Client: How does a nanobody grip a mostly helical surface where greasy side chains lie among charged ones? My target is a HEPN domain-containing protein from Pseudomonadota.

Target sequence: MADLEHASSLLRMAHKDFNALVGMQGNSLFVDEIFGFHVQQAVEKALKAWLCICGGDGYPMTHELARLFTLLENQGEEVEPFWSLVQYTMFAVQARYEEGVADMDEPIDRAAEIRNVLTLLTCVEKLMVSKPLA

Starting nanobody: QVQLVETGGGLVQPGGSLKLSCAASGSIDDDASLGWYRQAPGKQRELVATMMINGEIISEDSVKGRFTISRDNAKNTVYLQMNSLKPEDTAVYYCNALLNARSVDDYWGQGTQVTVSS

The two are predicted to dock like this:
């Protein structure tokens, strides 16, 4: 059975992370590590909400986006448009201070990632509202 | 199969107001994500404001309190009321609709120029 109440709660929290991304879009005072952290958080919450919609027993306590994507694929969900977001796992809050956190080869394209996160959130919300309760 | 047409751009003095309209032709679900983007010369197209499916409005900090997005589902139209315009708001403004997020189908309008200059 889908857990739409929990999915809705996760999406509301993901919207707060998305709002932060939009706020940082034009402000170079926010370093890419902070922007990337909020991308990772929004995506993690969205994928966990997606898993709740699929009606499984929930999701693992993980920041590893590839694991969440794989679980969705194993349930037959089409996640290919979003796979590039897996690269944001490296921005997870878990862990001590790490010297190599800014390991990306290029600066983050903030406009592109805001659009990618919005697309993911829209996909998950549309799936939630199209699910009839059994 | 959806066409978006923006209107309402123009030249305005700093402190002035404009109201942009984006009319959709074709079928748009009430749960489509609708938003406004802008592209200033030499810059990427950036999100200005979007209405999330749940009705929540998320907008860029520099336009909060000045710009208001609204939607009239009966007319398949989304609006951007722009108040207290500044020269840095000068850009081509685009309407975007996300209709079928699983296939990543989105639609863009042609854009409307907004110029804020004394």
């Amino acid at each position: 059975m889908a857990d739409l109440e929990h999915a809705s709660s996760l999406l509301r929290m993901a919207h707060k992370d998305f709002n932060a991304l939009v706020g940082m879009q034009g402000n170079s005072l926010f370093v890419d590590e902070i922007f990337g952290f909020h991308v990772q958080q929004a995506v993690e919450k969205a994928l966990k909400a997606w898993l709740c919609i699929c009606g499984g027993d929930g999701y693992p306590m993980t920041h590893e986006l590839a694991r969440l994507f794989t679980l969705l694929e194993n349930q037959g969900e089409e996640v290919e448009p979003f796979w590039s977001l897996v690269q944001y796992t490296m921005f997870a809050v878990q862990a001590r201070y790490e010297e190599g956190v800014a390991d990306m080869d290029e600066p983050i394209d903030r406009a592109a990632e805001i659009r990618n996160v919005l697309t993911l959130l829209t996909c998950v919300e549309k799936l939630m509202v199209s699910k009839p309760l059994a | 199969q959806v066409q978006l047409v923006e209107t309402g751009g123009g030249l305005v003095q700093p402190g002035g107001s404009l109201k942009l309209s984006c009319a959709a032709s074709g079928s748009i679900d009430d749960d489509a994500s609708l938003g406004w983007y802008r592209q200033a010369p030499g810059k990427q197209r950036e999100l200005v404001a979007t209405m999330m499916i749940n009705g929540e409005i998320i907008s860029e900090d520099s336009v909060k309190g000045r710009f208001t997005i609204s939607r009239d589902n009966a007319k398949n139209t989304v609006y951007l009321q722009m108040n207290s315009l500044k020269p840095e708001d000068t850009a081509v403004y685009y309407c975007n609709a996300l209709l079928n997020a699983r296939s990543v189908d989105d639609y863009w309008g042609q854009g409307t120029q907004v110029t804020v200059s004394s």

Consultant: It has to cover nonpolar surface while leaving the charges access to water or a partner. All structures and binding outcomes here are computed, not measured. Numbering runs sequentially along each chain, without an antibody scheme.

Client: Can I order M52N without worrying about losing binding?

Consultant: No, predicted binding drops sharply. The binder's M52, in CDR2, rests against target H15, F18, L118 and L121. Asparagine is shorter and polar, probably a poor match for this largely nonpolar patch, though the variant has no reliable pose.

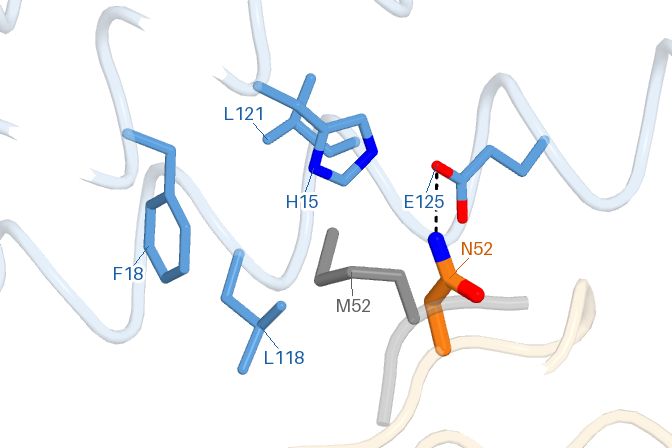
M52N near target H15, F18, L118, L121 and E125, with the old side chain gray, the new one orange and target residues blue. These views use one predicted model apiece and draw its polar contacts as dashes; the text counts only contacts that most of the models share.

Client: What are T50Y, I53H, A101I and D106S together likely to do to binding?

Consultant: They are predicted to diminish it greatly. Originally, binder T50 touches target L118, I53 meets target T122, E125 and K126, A101 meets target T122 and C123, and D106 pairs with target R115. Crowding or the missing charge could be responsible, but the new placement is uncertain.

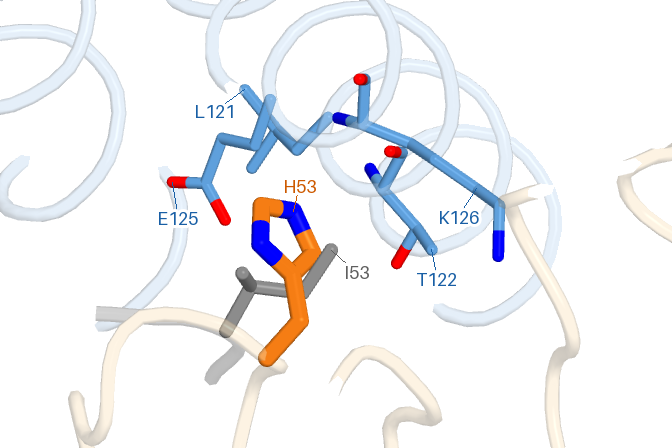
I53H, overlaid on the earlier pose, near target L121, T122, E125 and K126.

Client: Is the effect of I53M on affinity positive, negative, or null?

Consultant: Roughly null, as modelled. Methionine gives up target T122 but keeps E125 and K126. The hydrogen bond to E125 uses the backbone, which may explain the tolerance. The starting design remains the current lead.

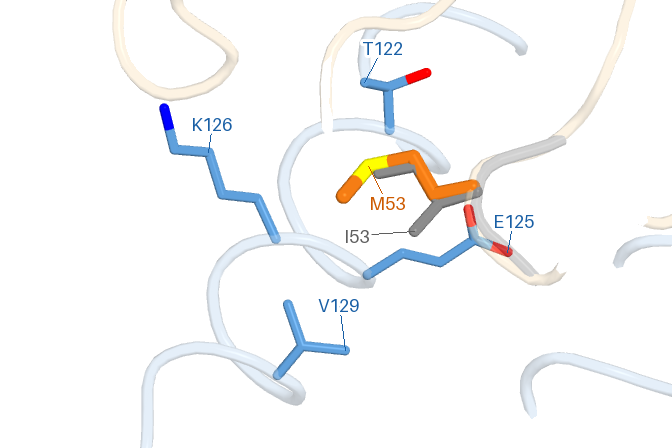
I53M beside target T122, E125, K126 and V129.

Client: Were the binder to carry A101Q, how would it fare against the current lead?

Consultant: Worse, by prediction. This CDR3 alanine sits against target T122 and C123. A long, polar glutamine may not fit there, though no dependable pose confirms that.

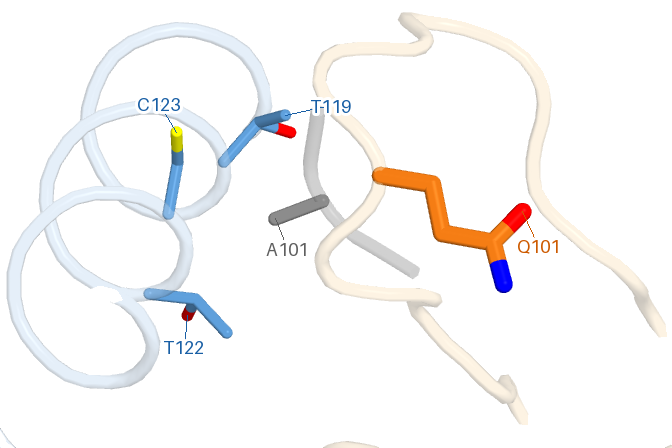
A101Q beside target T119, T122 and C123.

Client: Can I order S33T, N54T, L98F and D106A together without losing binding?

Consultant: No, expect a large drop. Binder S33 and N54 only graze the target, L98 leans on target T122, and D106 forms a salt bridge with target R115. Alanine cannot keep that bridge, and phenylalanine may crowd the helix. With no trustworthy pose, neither can be singled out.

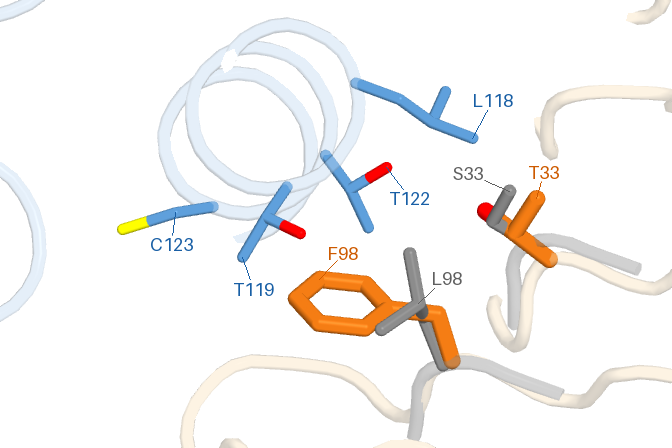
L98F and S33T, overlaid on the earlier pose, near target L118, T119, T122 and C123.

Client: What are I53V and L98Y likely to do?

Consultant: Greatly diminish predicted binding. Both original residues touch target T122. Valine shortens one side chain and tyrosine enlarges the other, so a gap or a clash is plausible, but the variant cannot be placed reliably.

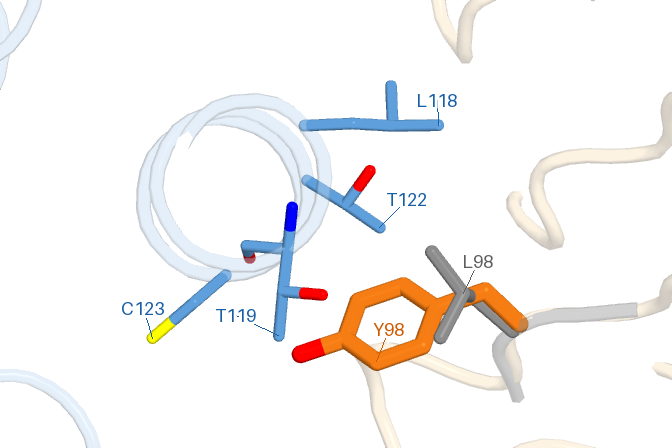
L98Y, overlaid on the earlier pose, near target L118, T119, T122 and C123.

Client: Is the effect of L98I with A101T positive, negative, or null?

Consultant: Positive for predicted affinity, so both enter the current lead. Binder residue 98 shifts from target T122 to L118 and T119, while T101 keeps alanine's partners. Elsewhere, binder D31 gains packing against target K126, Y37 reaches target R115, and R102 pairs with target E78. Side chains branching near the backbone may seat CDR3 better, though this step cannot separate the changes.

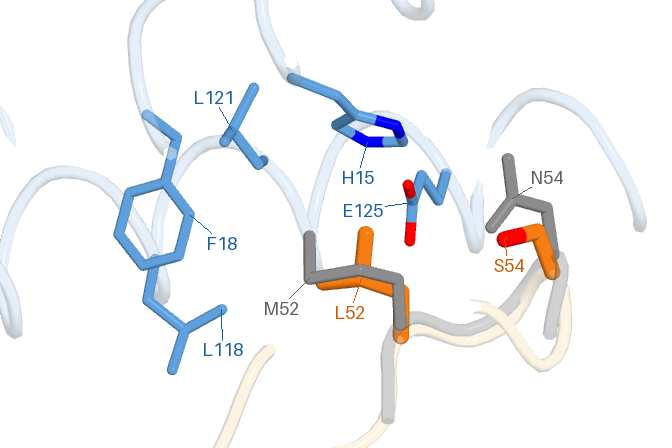
A101T and L98I with target R115, L118, T119, T122, C123 and K126.

Client: Were the binder to carry M52L, N54S, A101G and R102G, how would it fare?

Consultant: That step belongs before the one just discussed, so its comparison is with the starting design, and it is predicted to fare far worse. Glycines remove binder A101's side chain from target T122 and C123, and remove R102's salt bridge with target E77 and its contact with target L127. They may also loosen CDR3. No credible pose emerges, and leucine at 52 cannot be judged separately. The current lead keeps L98I and A101T.

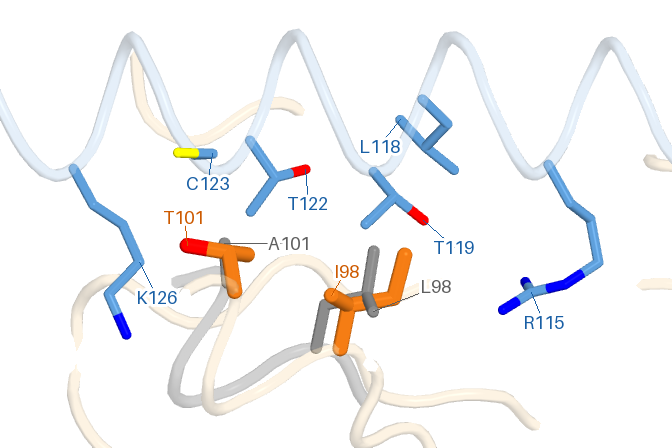
A101T and L98I with target R115, L118, T119, T122, C123 and K126.

Client: Can I order M52F without worrying about losing binding?

Consultant: Yes, predicted binding improves, and F52 is carried forward. In the current lead, methionine touches target H15, L118 and L121. Phenylalanine keeps these and adds F18 and E125, although binder I53 lets go of target T122. A broad, rigid ring probably fills this patch more completely.

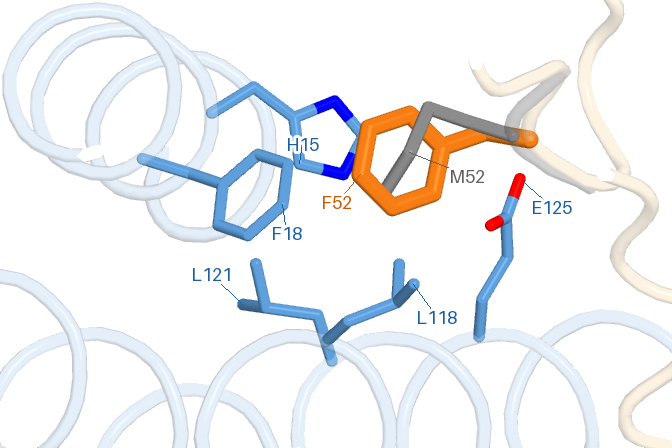
M52F among target H15, F18, L118, L121 and E125.

Client: What's T101G likely to do to binding?

Consultant: Diminish it, by prediction. Threonine lies against target T122 and C123, whereas glycine merely brushes F82, T119 and C123. Lost packing and a floppier loop are both plausible costs. Alongside the glutamine result, this suggests that the position suits a compact side chain.

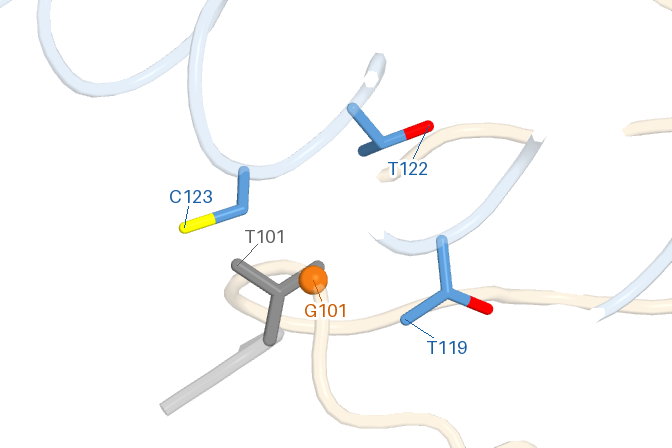
T101G beside target T119, T122 and C123.

Client: Is the combined effect of N54S, E56Y, N100P and V104I positive, negative, or null?

Consultant: Positive, as computed, and all four join the current lead. Binder N100 and V104 have no stable contacts going into this step. Now P100 covers target T122, C123 and K126, and I104 reaches target P81, F82, T119 and C123. S54 adds a hydrogen bond to target E125, while Y56 stays against target H15 without glutamate's hydrogen bond.

There are trades: binder I53 swaps packing on target E125 for T122, T101 leaves target T122, and L99 loses its backbone hydrogen bond to target K126. The added nonpolar coverage may outweigh these, but no change is isolated.

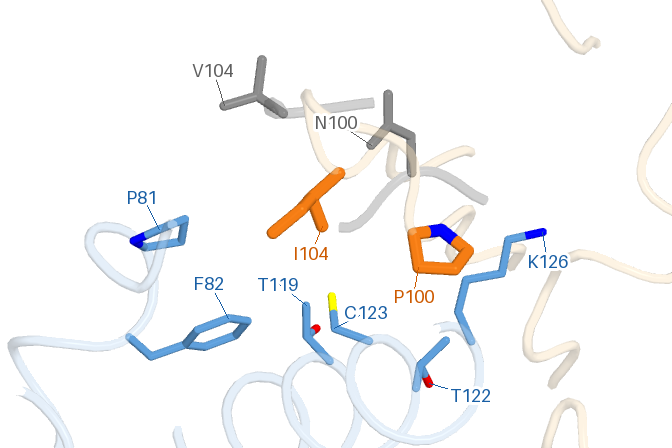
V104I and N100P, with the old binder overlaid on the new pose, near target P81, F82, T119, T122, C123 and K126.

Client: Were the binder to carry L34M, I58V and L99H, how would it fare?

Consultant: Better than the current lead, by prediction, so all three are kept. Binder residues 34 and 99 make no lasting target contact before or after, and V58 retains isoleucine's partners, target F18, N19 and V22. Binder I53 regains packing on target E125, while E60 leaves target V22. These contacts don't explain the gain.

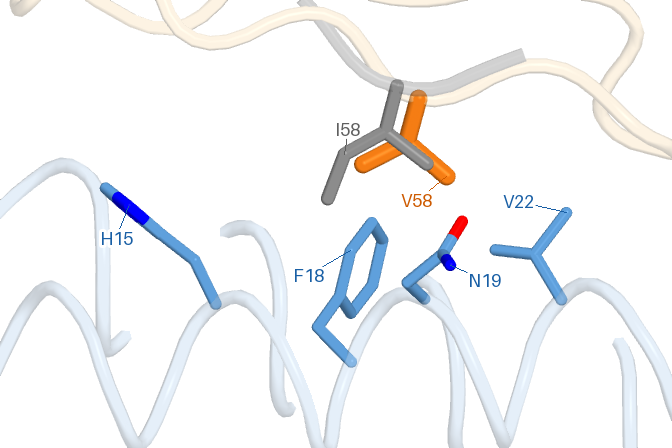
I58V near target H15, F18, N19 and V22.

Client: Can I order F52V without losing binding?

Consultant: No, modelled binding falls steeply. Valine keeps target H15 and E125 but loses F18, L118 and L121, and binder T50 picking up target L118 does not compensate. Being nonpolar seems insufficient here without the reach of methionine or phenylalanine.

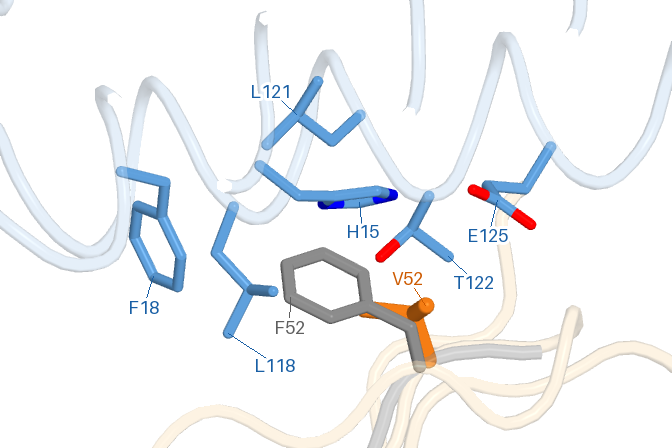
F52V among target H15, F18, L118, L121, T122 and E125.

Client: What are D31Q, Y56P and I104T likely to do?

Consultant: Diminish predicted binding greatly. Binder Q31 still touches target K126 but forms no salt bridge, and T104 disengages from the patch around target P81 and F82. P56 stays on target H15, and binder G55 gains a backbone hydrogen bond to target E125. Lost charge, lost packing or proline's backbone constraint could each contribute.

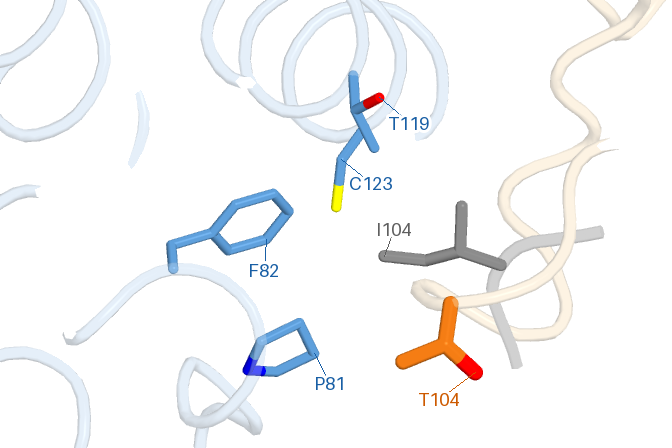
I104T near target P81, F82, T119 and C123.

Client: Is the effect of D31E positive, negative, or null?

Consultant: About null, by prediction, so D31 stays in CDR1. Glutamate preserves the salt bridge with target K126 and also touches V129, to no evident benefit. Charge appears to matter more than length.

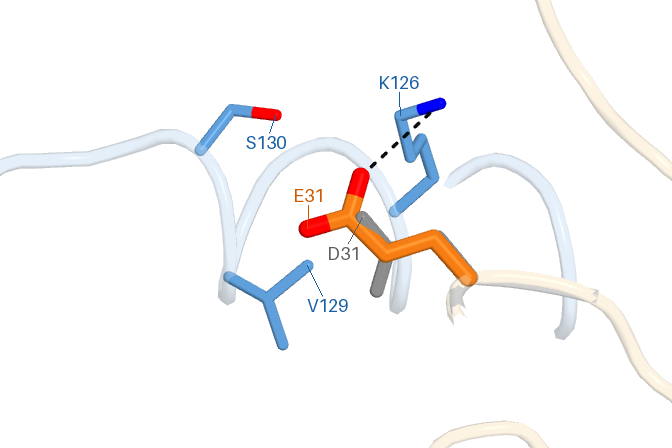
D31E beside target K126, V129 and S130.

Client: Were the binder to carry D31W, how would it fare?

Consultant: It is expected to bind worse than the current lead. Tryptophan touches target K126 and V129 as glutamate does, but lacks the salt bridge, and binder I104 loses target T119. Extra bulk apparently cannot replace the charge.

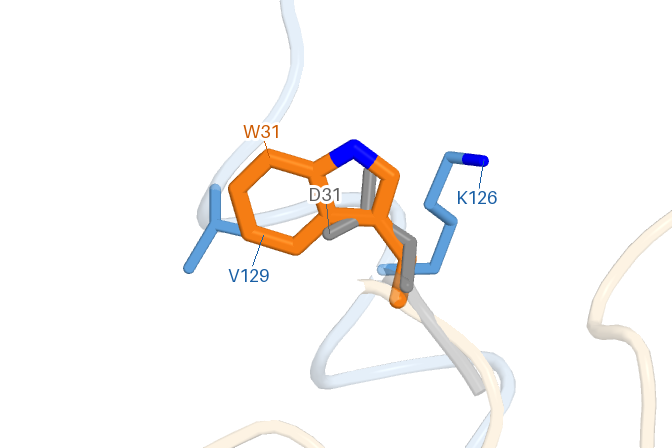
D31W beside target K126 and V129.

Client: Which design comes out best overall?

Consultant: The one carrying L34M, M52F, N54S, E56Y, I58V, L98I, L99H, N100P, A101T and V104I. It is predicted to bind far better than the start, with a confidently modelled interface.

Final sequence: QVQLVETGGGLVQPGGSLKLSCAASGSIDDDASMGWYRQAPGKQRELVATMFISGYIVSEDSVKGRFTISRDNAKNTVYLQMNSLKPEDTAVYYCNAIHPTRSIDDYWGQGTQVTVSS

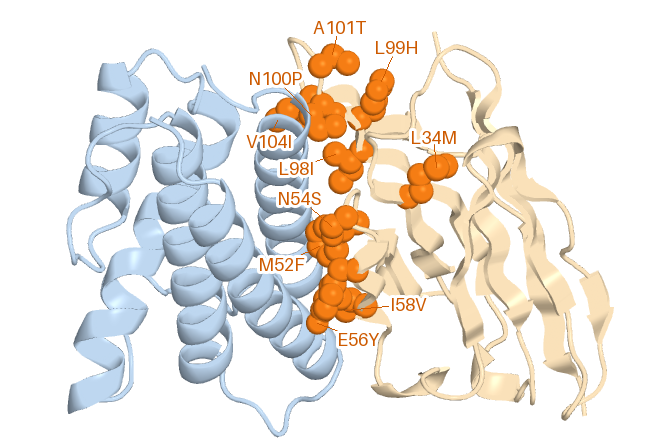
The whole final complex, with the target pale blue, the binder pale orange and side chains that differ from the start as orange spheres.

Client: So what does this target want from a binder?

Consultant: The predictions favor a nonpolar core with paired charges around it. The clearest preference is a large hydrophobic side chain at binder position 52, phenylalanine being the best tried, over target F18, L118 and L121. In CDR3, they favor I98, P100 and a compact T101 along the helix bearing target T122, with I104 reaching target P81 and F82, although these arrive in groups.

Around that core, the favored design pairs binder D29 and D31 with target K126, D106 with target R115, and S54 with target E125, while binder L47 and V58 cover target F18 and V22.

The predictions argue against short or polar residues at binder position 52, glycine or glutamine at 101, and giving up the acid at 31. Aromatics at 98, threonine at 104 and removing D106 also look risky, but that evidence comes only from combined changes.